# A designed minibinder against archaeal Gar1

Target, the H/ACA RNA-protein complex protein Gar1 from Desulfurococcaceae: MWIPLYKIGNRVNYRNGALILIKIGYFLHRVPSGKLLVKLSTTNIPRLGSKVLNSKGEVIGFVCDIIGPVRSPFAVVKPVGAEVQVNQYEEVFLRR

Starting binder, a helical minibinder of 87 residues: MSREARRFRRALERRYGPHGGAGPRMYRLYRLYKRYGADDPRVQRAAQELIDELVNDYLFPLEEARASVAVDMEAVEEVAAELEAEQ

Here is the predicted structure of the unmutated complex.
Amino acid sequence: MWIPLYKIGNRVNYRNGALILIKIGYFLHRVPSGKLLVKLSTTNIPRLGSKVLNSKGEVIGFVCDIIGPVRSPFAVVKPVGAEVQVNQYEEVFLRR
Amino acid sequence: MSREARRFRRALERRYGPHGGAGPRMYRLYRLYKRYGADDPRVQRAAQELIDELVNDYLFPLEEARASVAVDMEAVEEVAAELEAEQ
Repeated sequence: MWIPLYKIGNRVNYRNGALILIKIGYFLHRVPSGKLLVKLSTTNIPRLGSKVLNSKGEVIGFVCDIIGPVRSPFAVVKPVGAEVQVNQYEEVFLRR
Repeated sequence: MSREARRFRRALERRYGPHGGAGPRMYRLYRLYKRYGADDPRVQRAAQELIDELVNDYLFPLEEARASVAVDMEAVEEVAAELEAEQ
């Protein structure tokens, strides 16, 4: 039996293996190494290796470092490929 | 990881939450701060190296990089005081 897919804010729910997107911050810009710099919220600091997703639930990269001030950190994200599309200030997420 | 590094990391995380990538950078500042004090050139040089990393590798504006490292030094001082009080 299927439960309909729906979106509540930035959440997406599925019946089998529910996919819930938790906002962690937003994309700022690429850095010289080609990685993505993400401004994090203070409550949702990802662990290294975490998958980072766009609002469609698509994986855009993996957290490889946490930098910046301890009270207002940034994540450095290795993109899944050089062609990954992300616009400045787009929100990014972890899967729950 | 040494016992002292582990104590420092746990104390830092108690105050600021899990912060998987920042620990070694902060621990180096802590060791220098503890040994030499905040005004010592060796501590100031270590702080400047972190500022330079943020600017060069992550493209922070200089004033944001300075502000970021200033916050981290304050955190090091607070954690150092906490760990001293536990002894």

The site on Gar1 combined a hydrophobic strand surface (Val31, Ile66, Ile67, Phe74 and Val76) with a loop running from Gly68 to Pro73. Its charged groups included Asp65 and Arg71. In the starting complex, binder Leu54, Tyr58 and Phe60 gathered around target Ile67, while binder Tyr16, His19, Met26, Ser68, Val71 and Asp72 met the loop. Binder Arg25 formed a salt bridge with target Asp65.

Binding was never measured, and every structure and outcome described here came from a computational prediction. Each candidate carried one or more replacements in the binder and was compared with the running best, initially the starting design.

## 1. Ala75 to Phe

This replacement in helix 4 was computed to be unfavorable. Ala75 only grazed target Val70, and the much larger phenylalanine did no more. The ring added hydrophobic surface without finding a partner, although the contacts alone did not explain the penalty.

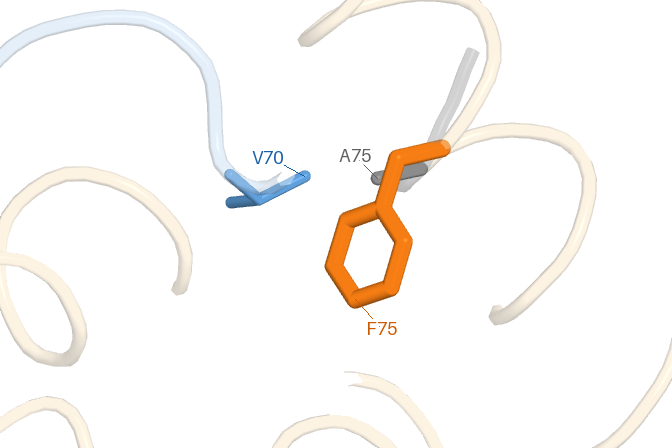
Binder Ala75 to Phe beside target Val70, with the old side chain in gray, the new one in orange and target residues in blue. Only one of the repeated predictions is pictured each time, with dashes for its possible hydrogen bonds; only those that persist from model to model count as bonds in the text.

## 2. Ser68 to Glu

Glutamate at this helix 4 position was predicted to be severely damaging. The small serine had rested against target Pro69, whereas the candidate could not be placed reliably on the target. A long, charged side chain may have been hard to accommodate so close to the proline ring.

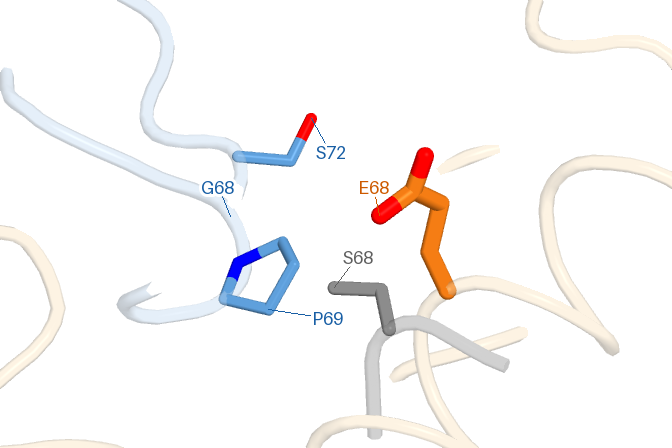
Binder Ser68 to Glu, with target Gly68, Pro69 and Ser72.

## 3. Tyr58 to Trp

Exchanging one aromatic ring for another in helix 3 was predicted to destabilize the complex greatly. Tyr58 had lain against target Val31, Ile67 and Val76, and with tryptophan no dependable binding mode emerged. This patch probably selected for shape as well as hydrophobicity, leaving too little room for an indole.

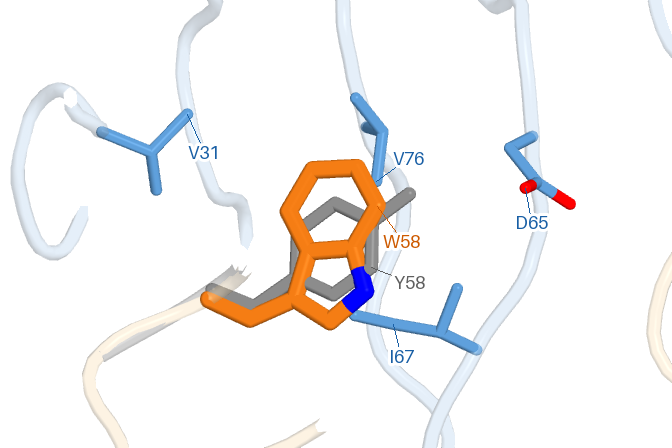
Binder Tyr58 to Trp among target Val31, Asp65, Ile67 and Val76.

## 4. Asp57 to Glu and Glu74 to Gln

Together, these conservative replacements were predicted to be neutral. Residue 57, in helix 3, brushed target Val31 and Pro32 in either form, and residue 74, in helix 4, had no persistent partner before or after. The starting design remained the running best.

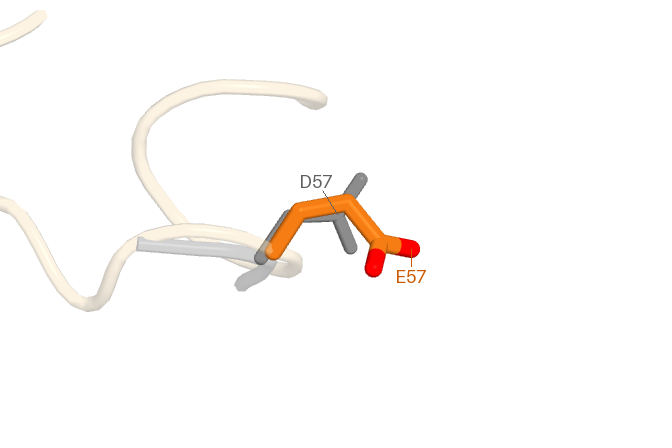
Binder Asp57 to Glu, with no target residue near enough to be drawn.

## 5. Arg25 to His

The computed effect of histidine at this helix 2 position was unfavorable. The salt bridge to target Asp65 disappeared, and the shorter, mostly uncharged imidazole made only a glancing contact with target Ile66. Binder Ala75 settled against target Val70, but this apparently did not make up for the lost ion pair.

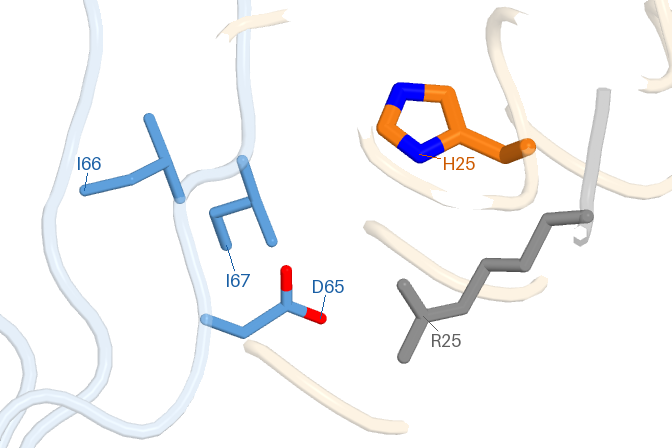
Binder Arg25 to His, with target Asp65, Ile66 and Ile67.

## 6. Tyr16 to Ile, Leu59 to Ala and Ala75 to Asp

This combination was predicted to be strongly deleterious, and it left the binder's placement uncertain. Tyr16 in helix 1 had covered target Val70 and Arg71, and Leu59 in a loop had lain on target His29 and Pro32. Both became smaller, while position 75 acquired a charge near the nonpolar target Val70. Any of these could have contributed.

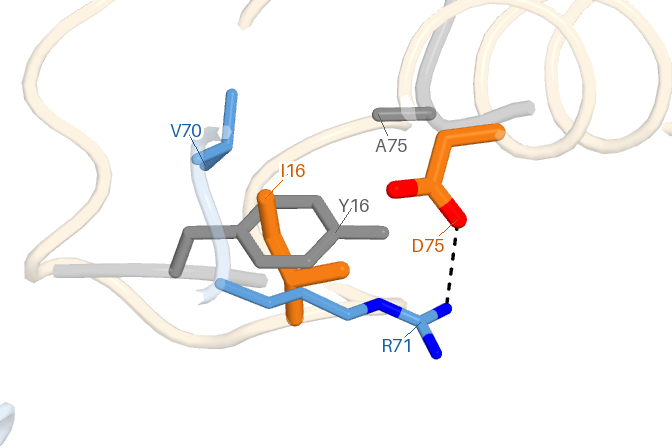
Binder Tyr16 to Ile and Ala75 to Asp near target Val70 and Arg71.

## 7. Leu59 to Gln

Glutamine was predicted to be tolerated, with no clear gain, and it was not adopted. Like leucine, it packed against target His29 and Pro32. This edge of the site seemed to accept a polar group on a side chain of comparable size.

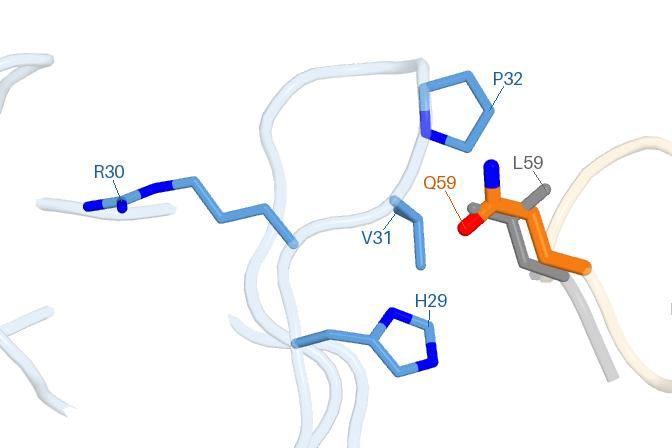
Binder Leu59 to Gln beside target His29, Arg30, Val31 and Pro32.

## 8. His19 to Gln and Leu59 to Gly

The pair of loop replacements was computed to be unfavorable. His19 had fitted against target Ile66, Val70 and Pro73, but glutamine only skimmed Ile45, Ile66 and Val70. Gly59 lost target His29 and scarcely reached Pro32. Looser packing at both positions plausibly outweighed a new hydrogen bond from binder Tyr58 to target Asp65.

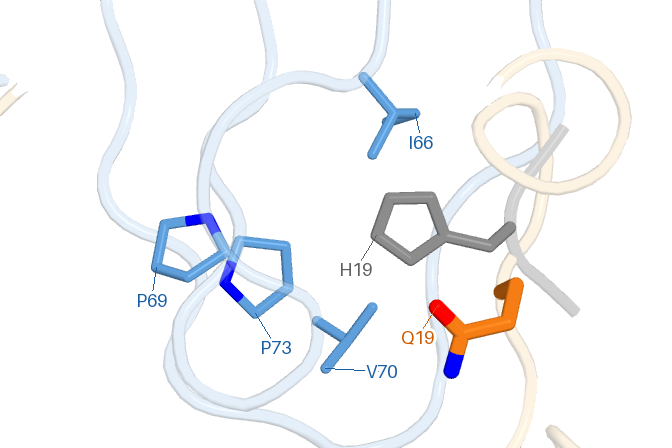
Binder His19 to Gln, with target Ile66, Pro69, Val70 and Pro73.

## 9. Gly21 to Leu, Arg25 to Val and Asp72 to Pro

These replacements were predicted to destabilize the complex severely, and no trustworthy arrangement was found. Leucine added bulk in helix 2, where glycine had sat just off target Leu48, Asp65 and Ile66. Valine could not preserve the ion pair with target Asp65. Proline removed the side chain of a residue that had hydrogen-bonded to the backbone of target Val70, and it may also have distorted helix 4.

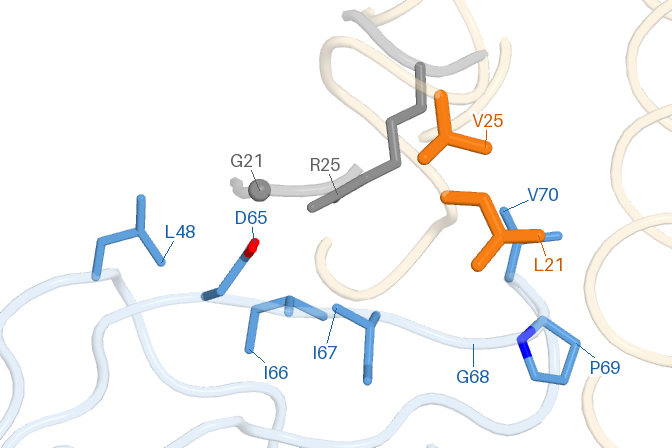
Binder Gly21 to Leu and Arg25 to Val, laid onto the earlier design's pose, with target Leu48 and Asp65 through Val70.

## 10. Leu54 to Pro and Asp72 to Asn

The prediction for this candidate was highly deleterious, with no well-defined complex. Leu54 had packed against target Ile67, and Asp72 had bonded to the backbone of target Val70. Proline lacks the amide hydrogen that a helix needs, so disruption of helix 3 was a likelier cause than the mild change to asparagine, though neither was tested alone.

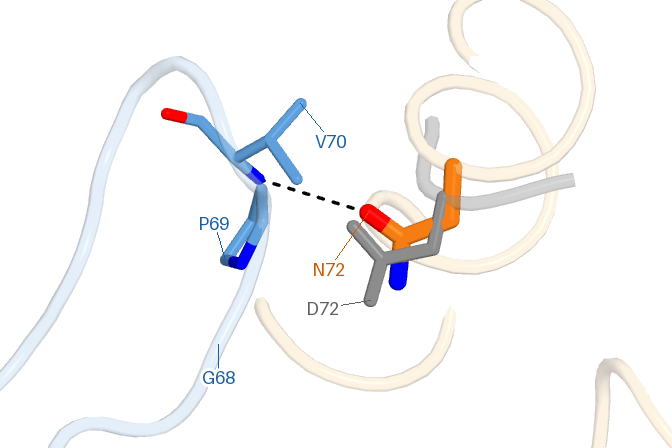
Binder Asp72 to Asn near target Gly68, Pro69 and Val70.

## 11. His19 to Arg and Gly21 to Ser

The two replacements were predicted to be advantageous, and the candidate became the running best. Ser21 hydrogen-bonded to target Asp65 through both its backbone and its side chain, where glycine had been only loosely in contact. Arg19 kept the packing on target Val70 but not that on Ile66 and Pro73.

The wider interface also shifted. Binder Pro18 met target Ile45, binder Ala75 met target Val70, and binder Glu78 formed a salt bridge with target Arg71. Binder Arg25 released target Asp65, and binder Phe60 drew away from target Ile67. Serine may have taken over the task of engaging the carboxylate, but its contribution could not be separated from that of arginine.

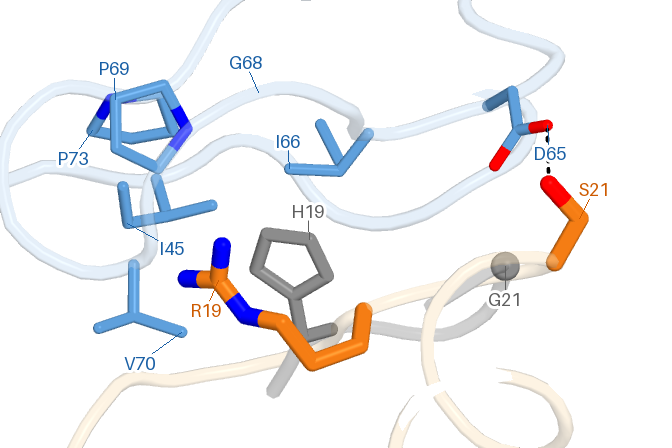
Binder His19 to Arg and Gly21 to Ser, with the old binder laid onto the new pose, near target Ile45, Asp65, Ile66, Val70 and Pro73.

## 12. Ser21 to Ile, Asp72 to Glu and Glu78 to Leu

This set was computed to be very unfavorable. Ile21 gave up the hydrogen bonds to target Asp65, Glu72 lost the bond to the backbone of target Val70, and Leu78 could not pair with target Arg71. None found a firm contact in exchange. Binder Tyr16 and Ala75 also lost packing on the target loop. Binder Arg25 and Phe60 regained their earlier partners, apparently too little to offset these losses.

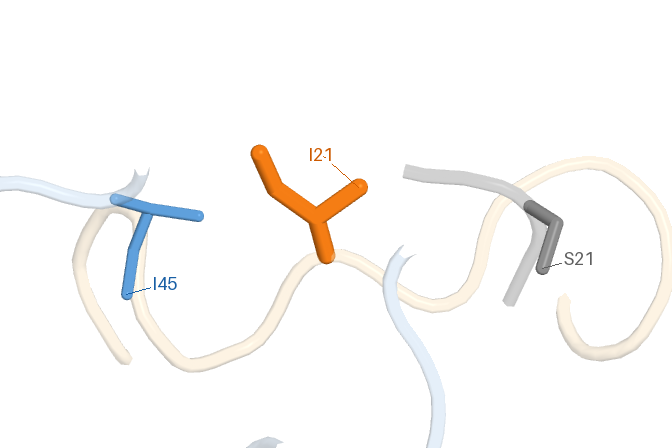
Binder Ser21 to Ile near target Ile45, with the old binder laid onto the new pose.

## 13. Val71 to Glu

On its own, this helix 4 replacement was predicted to stabilize the complex, and it joined Arg19 and Ser21 in the running best. Valine had packed against target Pro69 and Arg71. Glutamate kept those contacts, reached target Val70, and engaged target Arg71 through both a salt bridge and a backbone hydrogen bond. Its methylene groups seemed to preserve the packing while its carboxylate complemented the loop's polar groups.

Elsewhere, binder Phe60 closed onto target Ile67 and Gly68, while binder Asp72 lost its bond to the backbone of target Val70.

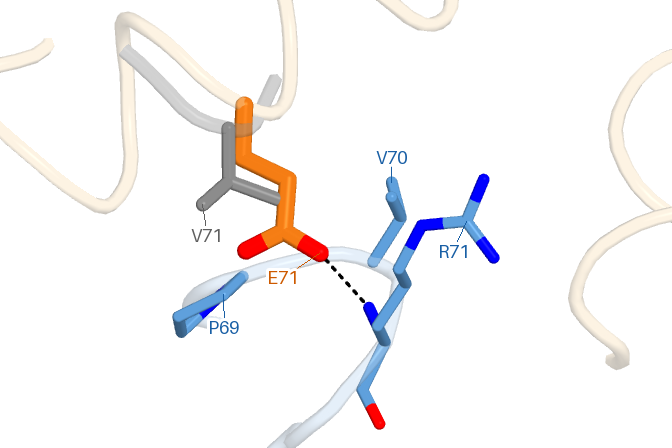
Binder Val71 to Glu against target Pro69, Val70 and Arg71.

## 14. Ala22 to Leu

Leucine at this helix 2 position was predicted to be neutral and was not retained. Alanine had lightly touched target Asp65 and Ile66, and leucine extended the same loose contact to Gly68. Binder Asp72 recovered its bond to target Val70, while binder Phe60 left target Gly68. There appeared to be room for leucine, but no snug fit.

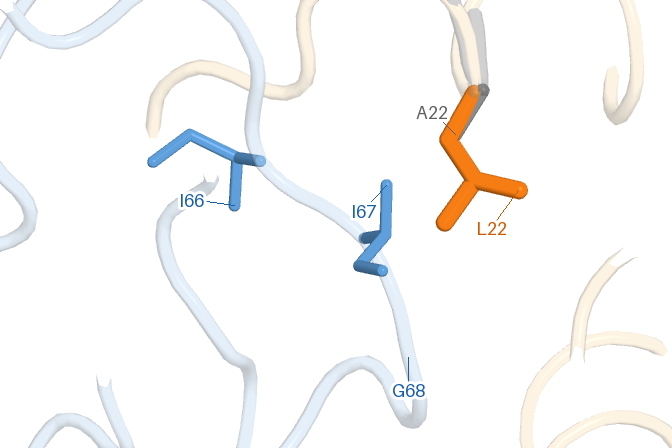
Binder Ala22 to Leu, with target Ile66, Ile67 and Gly68.

## 15. Glu4 to Arg, Arg19 to Met and Tyr58 to His

These replacements were predicted to be severely damaging. His58 still packed against target Ile67 but no longer against Val31 or Val76, which made the smaller, more polar ring the leading suspect. Position 19 was only loosely in contact before and after, and position 4, in helix 1, stayed off the interface. Binder Tyr16 and Asp72 gained hydrogen bonds to the target loop, while binder Ala75 slipped from target Val70.

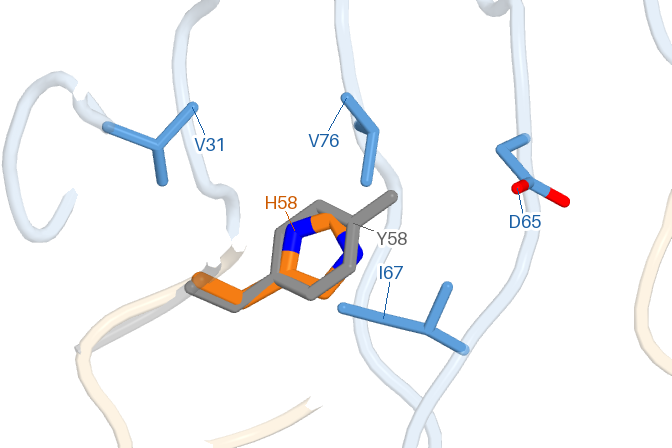
Binder Tyr58 to His among target Val31, Asp65, Ile67 and Val76.

## 16. Arg10 to Glu, Arg19 to Gln and Leu59 to Gly

A strongly deleterious effect was predicted for this combination. Gly59 again gave up the packing on target His29 and Pro32, and Gln19 retained only a faint contact with target Val70. Position 10, in helix 1, had no lasting partner in either form. Binder Phe60 and Ala75 lost packing too, while binder Tyr58 and Asp72 gained hydrogen bonds. As in candidate 8, added polar contacts did not seem to compensate for a looser fit.

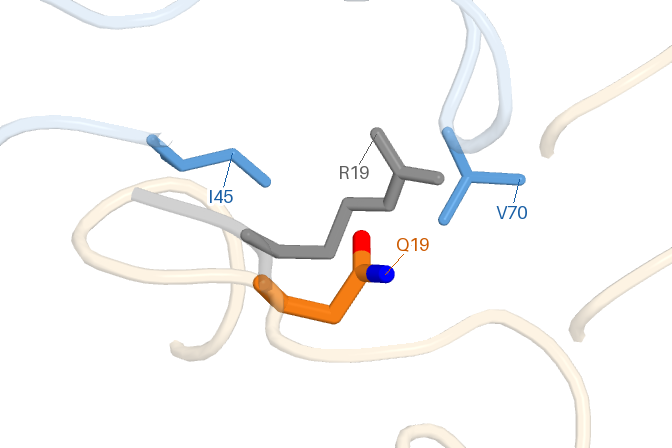
Binder Arg19 to Gln near target Ile45 and Val70, with the old binder laid onto the new pose.

## 17. Tyr16 to Leu, Tyr58 to Val and Phe60 to His

The candidate was computed to be highly unfavorable and had no reliable position on the target. Tyr16 had covered target Val70 and Arg71, Tyr58 had spanned the strand surface, and Phe60, in a loop, had packed against target Ile67, Gly68 and Phe74. Smaller or more polar substitutes probably weakened both parts of the site at once.

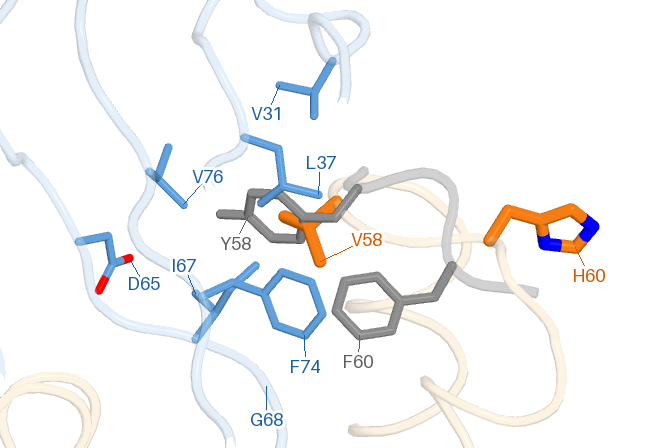
Binder Tyr58 to Val and Phe60 to His, laid onto the earlier design's pose, with target Val31, Leu37, Ile67, Phe74 and Val76.

## 18. Arg19 to Lys, Ala22 to Leu and Asp72 to Asn

This combination was predicted to be beneficial and became the running best. Loose contacts tightened at each position. Lys19 packed against target Val70 and hydrogen-bonded to its backbone, and Leu22 packed against target Ile66 and Ile67. Asn72 lay on target Pro69 and Val70 and bonded to the backbone of Gly68 and Val70. Unlike a carboxylate, its amide could donate hydrogen bonds as well as accept them.

Binder Arg25 regained target Asp65, and binder Ser21 traded its backbone bond to Asp65 for a bond to the backbone of target Ile66. Binder Pro18 left target Ile45, and binder Phe60 left target Gly68. Leucine alone had been neutral, so any benefit from it probably depended on the accompanying replacements.

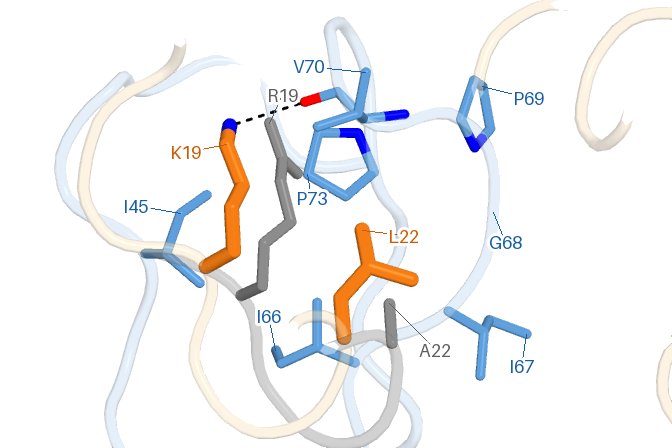
Binder Arg19 to Lys and Ala22 to Leu, with the old binder laid onto the new pose, near target Ile45, Ile66 through Val70, and Pro73.

## The resulting design

Candidate 18 was the best overall: MSREARRFRRALERRYGPKGSLGPRMYRLYRLYKRYGADDPRVQRAAQELIDELVNDYLFPLEEARASVAENMEAVEEVAAELEAEQ

It differed from the start by His19 to Lys, Gly21 to Ser, Ala22 to Leu, Val71 to Glu and Asp72 to Asn. Its interface was modelled with confidence, and the changes together were predicted to be strongly advantageous.

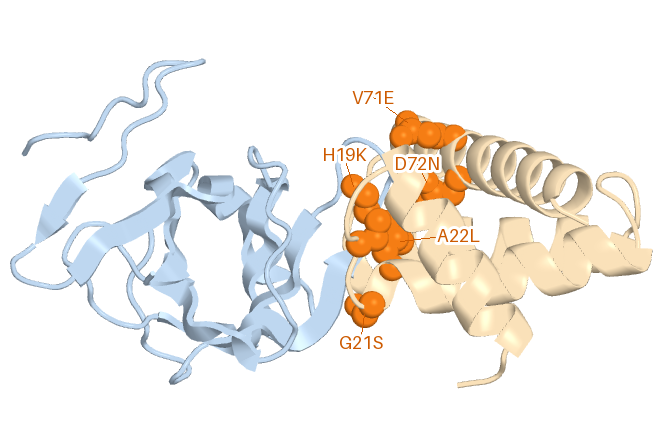
The final complex, with the target in pale blue, the binder in pale orange and side chains differing from the start as orange spheres.

## What the predictions favored at this site

On the strands, the predictions favored close hydrophobic packing around target Ile67, supplied by binder Leu22, Leu54, Tyr58 and Phe60. Position 58 appeared to need tyrosine's particular shape: tryptophan alone was damaging, and histidine and valine occurred only in damaging combinations. Binder position 59 accepted leucine or glutamine against target His29 and Pro32. At target Asp65, the favored partners were a small hydrogen-bond donor at binder position 21 and arginine at 25.

At the target's Gly68 to Pro73 loop, the predictions favored side chains that both packed and bonded to the backbone, namely binder Lys19, Glu71 and Asn72, supported by the packing of Tyr16, Met26 and Ser68. Of these replacements, only Glu71 was shown to be beneficial in isolation.

The single replacements argued against glutamate at binder position 68, phenylalanine at 75 and histidine at 25. The combinations suggested, less directly, avoiding proline in the contacting helices, bulky nonpolar residues at 21, and smaller side chains at 16, 59 and 60.